# Designing a minibinder for a DUF985 protein

A glutamate flanked by proline and aromatic rings marks this site on the target, a DUF985 domain-containing protein from Gammaproteobacteria. Its partner is a helical, 71-residue minibinder. Nothing here is measured in a lab: structures and outcomes alike are computed.

Target sequence: MSLIEVKRLIEKLSLAPHPEGGYFSESYRSQETIQQQPDRFHGEHVYKTAIYYLLERNNISAFHRLKQDELWHYYVGSSVILHILDPTQGYKQRLLGCALTDERASYQVLVPQNVWFAAELKDKTQFSLVGCTTSPGFDFSDWELAKPDTLIDCFPQQAELIQRLVATAVA

Starting binder: GMTYKEAKEKLKEKFGKDANAETYFQYLYYRNEEFKKKFPEAKTPKKIVEYFEKHPEKIEEALEFVLELLK

Structure prediction before any mutation:
């Protein structure tokens, strides 16, 4: 029963609610600040951050983009479907999971900088524990939540997918 | 009133020991226009901590936004 496993992981890894859904905890943040960083980054950034991220059932990571590359690492549970909307390459679906049990799955998936992406469980009766790492380290100034209408204008063939995987407004 | 240390402990009691108030405040800065207007210091975690150390009376108002966010 996956509820017991989720509770154990939340306690063991000290996970807290993620504002968009699911649970996360920052497991690493570099102490050193980057002295010369690419112009697209504003404000101080450390060299690297890493989080644990747990999704269960209907939890999603809604469509957003980051100024960093973000590497997703599978640890345990159901495979995670990563939906990637790249302005130059179009829509791609990547499967993060155990390659021994799902031939389409990869243990690591790179989400390139500045592409739109969302995540959801392949099996919504289960959970998944993953890691997410960025370099430079994550800051919400680097994060942009998708506006549904704007994203649909760029990717009209994925309109239904976008509508299903956007965050609701926070007033 | 409540100190910022006490506010962080209350948040951890409700949402887990690694719940991070500064992270939720920064998220609200970028997602909630009312919060952004009231707490522009939240853009930077260090600045919002310094703000609440000087203005502890403002802490409960900010926490109400976090509690609503995580409902």
């Amino acid at each position: 029963m996956s509820l017991i496993e989720v509770k154990r992981l939340i306690e063991k890894l000290s996970l807290a609610p993620h504002p968009e859904g699911g649970y996360f905890s920052e497991s690493y943040r570099s102490q050193e600040t980057i002295q010369q960083q690419p112009d697209r980054f504003h404000g101080e950034h450390v060299y690297k951050t890493a989080i644990y991220y747990l999704l269960e059932r209907n939890n999603i990571s809604a469509f957003h983009r980051l100024k960093q590359d973000e590497l997703w690492h599978y640890y345990v549970g159901s495979s995670v479907i990563l939906h990637i909307l790249d302005p130059t390459q179009g829509y791609k679906q990547r499967l993060l999971g155990c390659a021994l049990t799902d031939e389409r799955a990869s243990y690591q998936v790179l989400v390139p900088q500045n592409v739109w992406f969302a995540a959801e469980l392949k099996d919504k009766t289960q959970f998944s524990l993953v890691g997410c790492t960025t370099s430079p380290g994550f800051d919400f100034s680097d994060w942009e939540l998708a506006k549904p209408d704007t994203l649909i204008d760029c990717f009209p063939q994925q309109a239904e997918l976008i509508q299903r995987l956007v965050a609701t407004a926070v007033a | 009133g409540m100190t910022y240390k006490e506010a962080k402990e209350k948040l951890k009691e409700k949402f887990g020991k690694d719940a991070n108030a500064e992270t939720y405040f920064q998220y609200l800065y970028y997602r909630n226009e009312e919060f952004k207007k009231k707490f522009p210091e939240a853009k930077t975690p260090k600045k919002i901590v310094e703000y609440f150390e000087k203005h502890p009376e403002k802490i409960e108002e900010a926490l109400e936004f976090v509690l609503e966010l995580l409902k």

Every swap is in the binder, and each variant is made from and compared with the best design so far.

## 1. R31P

Arg31, in helix 2, forms a salt bridge with target Glu20, lies against Trp143, Leu145 and Val170, and hydrogen-bonds to the Thr168 backbone. Does R31P damage the interface?

Prediction: Yes, binding likely suffers badly. The binder has no reliable placement. Proline cannot replace arginine's charge or reach, and probably disturbs the helix.

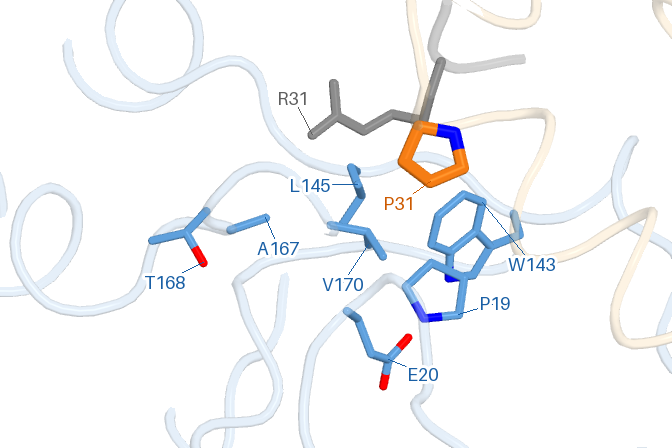
R31P near target Glu20, Trp143 and Leu145, with the old side chain gray, the new one orange and target residues blue. Each close-up shows one of several predicted models, with close polar atoms joined by dashes; only those that persist from model to model count as bonds in the text.

## 2. Y24R

Tyr24, also in helix 2, hydrogen-bonds to the backbone of target Pro17 and rests on Pro19. Is Y24R an upgrade?

Prediction: No, it is a large downgrade. No convincing complex emerges. Flexible, charged arginine seems a poor substitute for a ring that covers proline while positioning a hydroxyl.

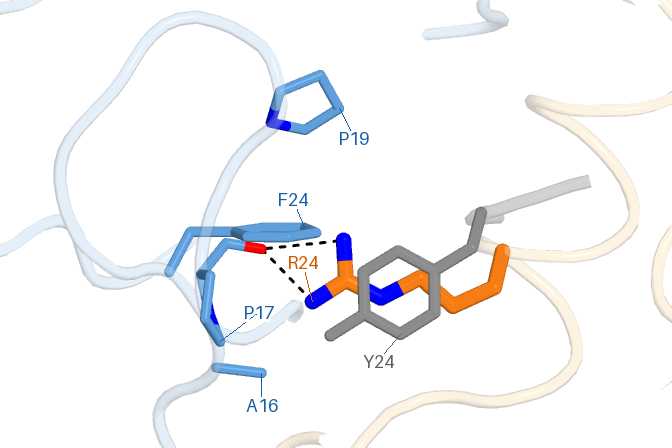
Y24R beside target Pro17, Pro19 and Phe24.

## 3. Y27S/R31E

Tyr27, in helix 2, nestles among target Pro19, Glu20, Phe140 and Trp143. It hydrogen-bonds to Glu20, the salt-bridge partner of binder Arg31. Should Y27S/R31E be avoided?

Prediction: Yes, expected binding drops sharply. The binder's position becomes uncertain. Serine may leave a cavity and glutamate may repel Glu20, but their effects cannot be separated.

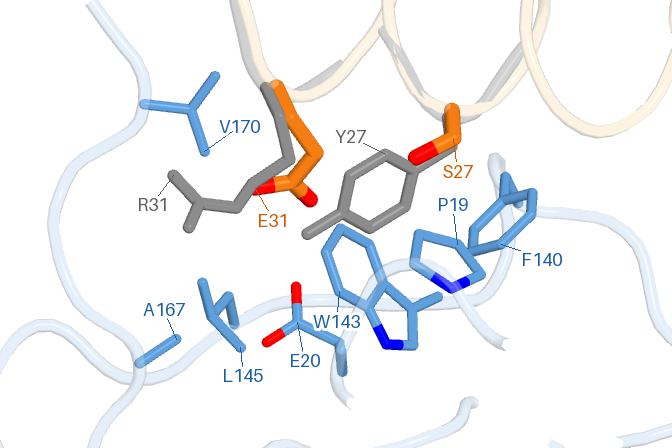
Y27S/R31E laid onto the earlier design's pose, near target Glu20, Phe140 and Trp143.

## 4. K17Y

Lys17, in a binder loop, touches target Ser14. How does K17Y compare with the best design so far?

Prediction: It matches it closely and is not kept. Tyrosine also touches Ser14, and binder Thr23 gains contact with target Phe140. Either side chain seems adequate here.

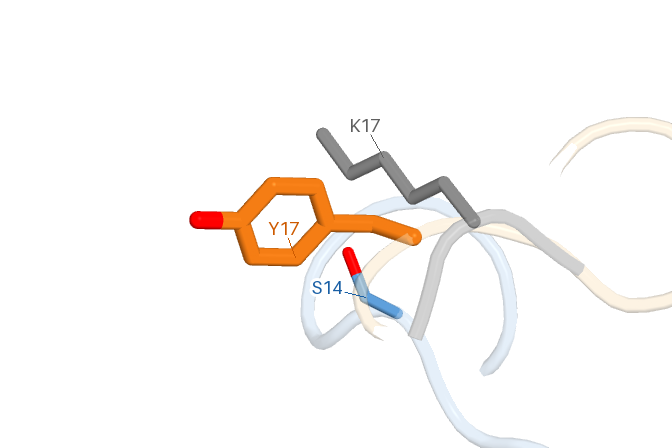
K17Y next to target Ser14.

## 5. Y27I/Y30H

Along helix 2, Tyr27 meets target Pro19, Glu20, Phe140 and Trp143, while binder Tyr30 covers target Phe140 and Ser141. Does Y27I/Y30H harm the interface?

Prediction: Yes, binding likely suffers greatly. No dependable arrangement is found. Both replacements are smaller, and isoleucine cannot hydrogen-bond to Glu20, so either swap could be responsible.

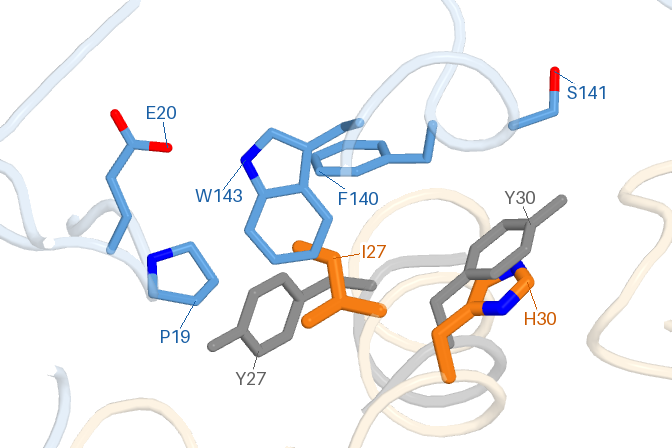
Y27I/Y30H with target Glu20, Phe140, Ser141 and Trp143.

## 6. Y24M/R31F

Binder Tyr24 and Arg31 hydrogen-bond to the target backbone at Pro17 and Thr168, respectively, and the arginine pairs with Glu20. Is Y24M/R31F an upgrade?

Prediction: No, it is a downgrade. The binder cannot be placed with confidence. Hydrophobic side chains cannot supply those polar links, a plausible cause, though neither swap is isolated.

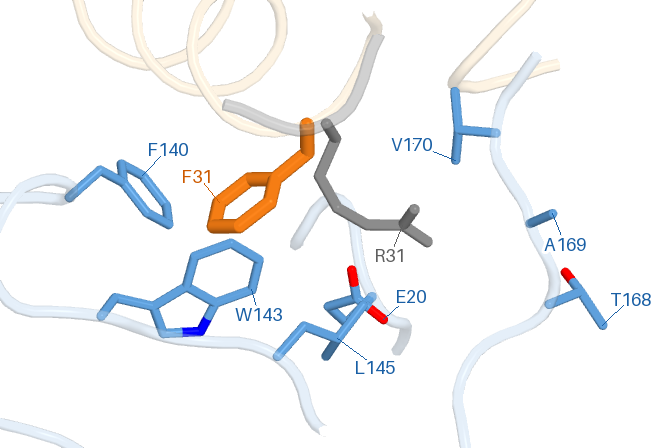
R31F laid onto the earlier design's pose, near target Glu20, Trp143 and Leu145.

## 7. F15L/H55N

Phe15, in helix 1, leans on target Pro17, while binder loop residue His55 makes no lasting target contact. Should F15L/H55N be avoided?

Prediction: No, it boosts modelled binding, and both swaps are carried forward. Leu15 still meets Pro17, and Asn55 has no steady partner on the target. The contacts do not explain the gain or show which swap supplies it.

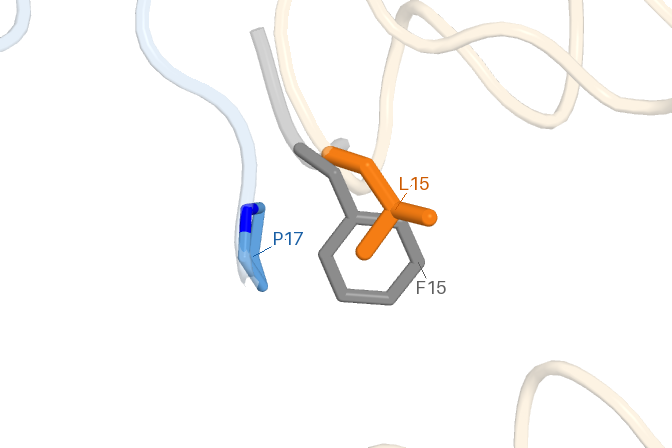
F15L against target Pro17.

## 8. R31P

In the updated binder, Arg31 touches target Leu145 and Val170 and hydrogen-bonds to the Thr168 backbone. How does R31P compare in this setting?

Prediction: It falls far short of the best design so far. Again there is no trustworthy placement, consistent with lost arginine contacts and a strained helix.

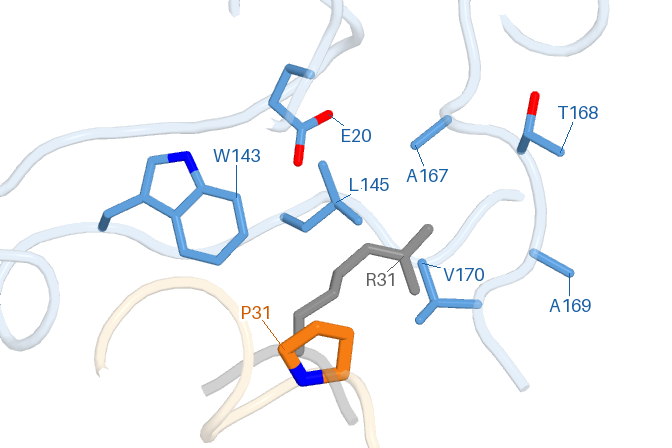
R31P laid onto the earlier design's pose, near target Leu145, Thr168 and Val170.

## 9. R31Y

The same Arg31 reaches target Leu145, Thr168 and Val170. Does R31Y damage the interface?

Prediction: Yes, binding likely suffers. Tyrosine lies against target Trp143 and Leu145 and hydrogen-bonds to their backbones. However, binder Tyr24 and Tyr27 lose their packing against target Pro19 and Glu20, respectively. Accommodating the ring may shift helix 2, costing more than the new bonds return.

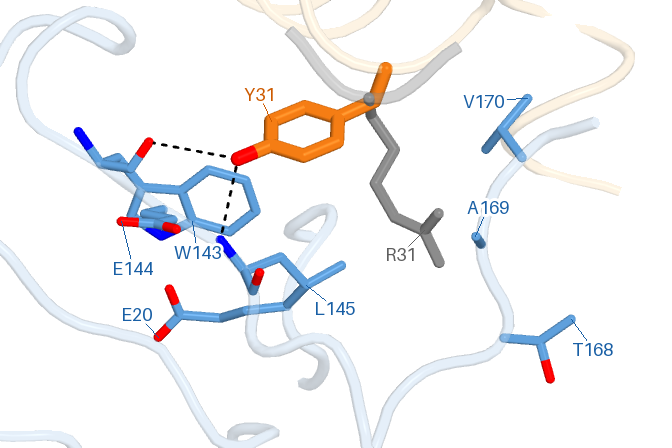
R31Y among target Glu20, Trp143, Leu145 and Val170.

## 10. Y30S

Binder Tyr30 sits over target Phe140 and Ser141. Is Y30S an upgrade?

Prediction: No, it is a steep downgrade. The complex is no longer well defined. Serine keeps a hydroxyl but is much shorter, suggesting that this surface needs the broad ring.

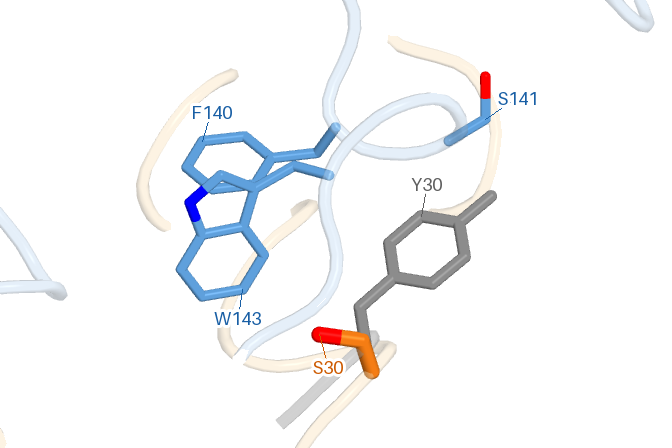
Y30S facing target Phe140, Ser141 and Trp143.

## 11. Y24F

Binder Tyr24 rests on target Pro19 and hydrogen-bonds to the Pro17 backbone. Should Y24F, which removes only the hydroxyl, be avoided?

Prediction: Yes, computed binding drops. Phenylalanine contacts both prolines, while binder Thr23 picks up target Pro19 and binder Arg31 picks up target Trp143. The extra packing apparently cannot repay the missing hydrogen bond.

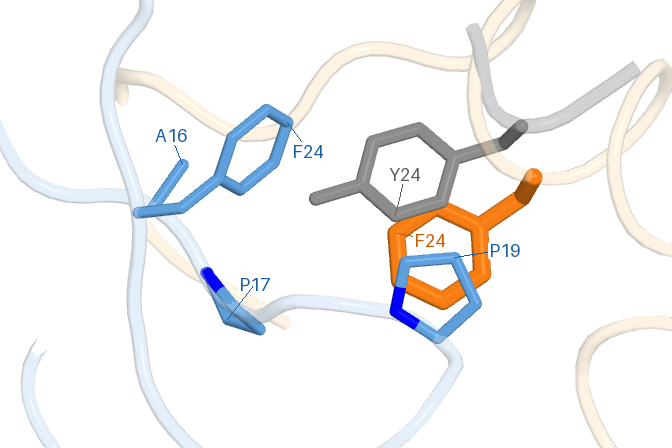
Y24F beside target Pro17 and Pro19.

## 12. N32G/L69F

Binder loop residue Asn32 contacts target Val170 and hydrogen-bonds to the Ala171 backbone. Leu69, in binder helix 5, only grazes target Pro19 and Val170. How does N32G/L69F compare with the best design so far?

Prediction: It falls short. Phe69 settles against Pro19 and Val170, but Gly32 hardly reaches Val170 or Ala171. Lost asparagine contacts or a looser loop may outweigh the added packing, although either swap could be at fault.

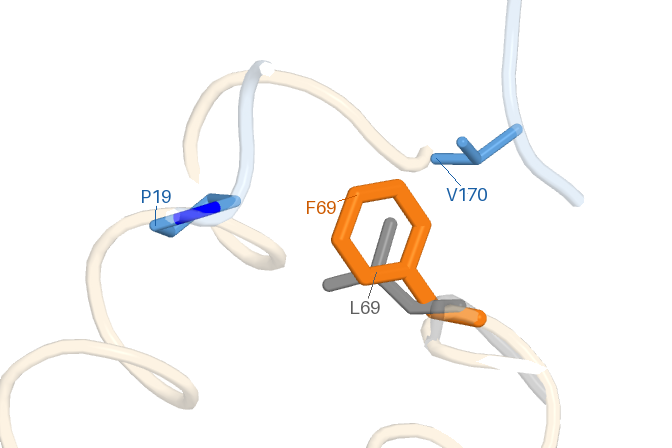
L69F near target Pro19 and Val170.

## 13. Y30Q

Binder Tyr30 presents its ring to target Phe140 and Ser141. Does Y30Q hurt the interface?

Prediction: Yes, binding likely suffers severely. No clear binding position emerges. Glutamine is longer than serine, yet neither substitutes for tyrosine, which points to a need for a flat aromatic face.

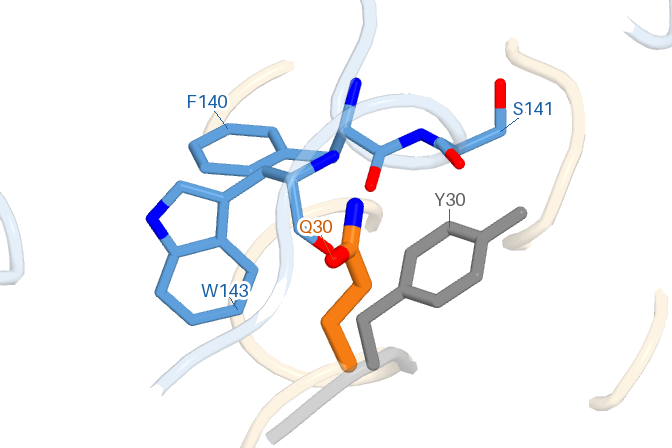
Y30Q laid onto the earlier design's pose, near target Phe140, Ser141 and Trp143.

## 14. L70F

Leu70, in helix 5, just brushes target Pro17, His18 and Pro19. Is L70F an upgrade?

Prediction: Yes, it is an upgrade and is carried forward. Phe70 makes full contact with that stretch. The larger side chain probably closes a gap, and aromatic faces generally pair well with proline rings.

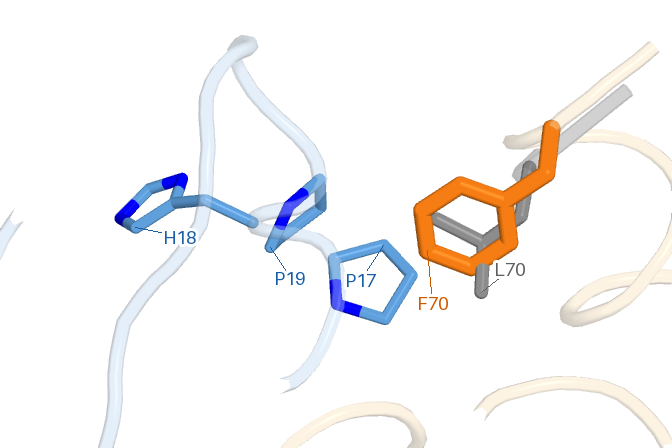
L70F alongside target Pro17, His18 and Pro19.

## 15. D18G

Asp18, in a binder loop, lies against target Ser14. Should D18G be avoided?

Prediction: No, it boosts expected binding and is kept. Gly18 forms a hydrogen bond with Ser14, backbone to backbone, although binder Tyr30 loses a contact with target Trp143. Glycine's small size and conformational freedom may let the two main chains approach.

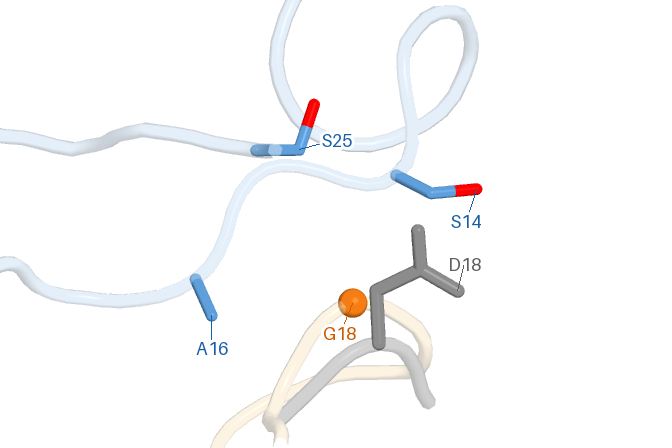
D18G near target Ser14, Ala16 and Ser25.

## What this target wants from a binder

The best design overall carries F15L/D18G/H55N/L70F. It ranks far above the start in predicted binding, with a confidently modelled interface.

Final binder: GMTYKEAKEKLKEKLGKGANAETYFQYLYYRNEEFKKKFPEAKTPKKIVEYFEKNPEKIEEALEFVLELFK

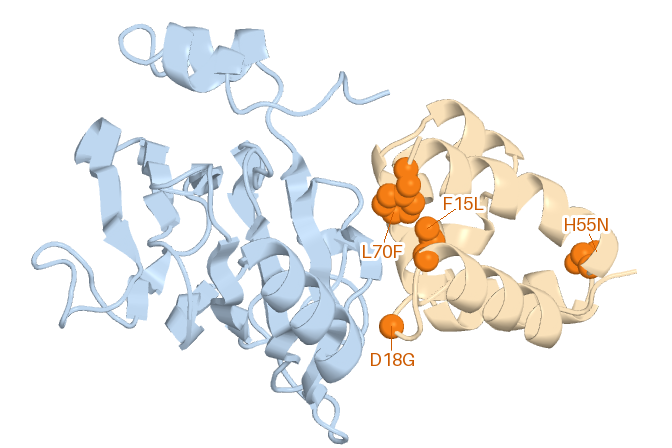
The whole final complex, with the target pale blue, the binder pale orange and side chains that differ from the start as orange spheres.

The predictions favor an interface carried by binder helix 2. Position 24 needs tyrosine's ring for target Pro19 and its hydroxyl for the Pro17 backbone. Position 30 prefers an aromatic face against target Phe140 and Ser141. Position 31 suits long, positive arginine, which in the final model pairs with target Glu20 and reaches the Thr168 backbone. Binder Tyr27 hydrogen-bonds to Glu20 amid the target's rings and appears worth keeping, though it is only changed alongside other residues. Binder Thr23 and Gln26 also contact the target but remain untested.

Around that core, the predictions favor phenylalanine at binder position 70, against target Pro17 to Pro19, and glycine at binder position 18, beside target Ser14. Leucine at binder position 15 is supported only together with H55N. They argue against proline or an aromatic ring at 31, smaller polar side chains at 30, and losing the hydroxyl at 24, even in exchange for more packing.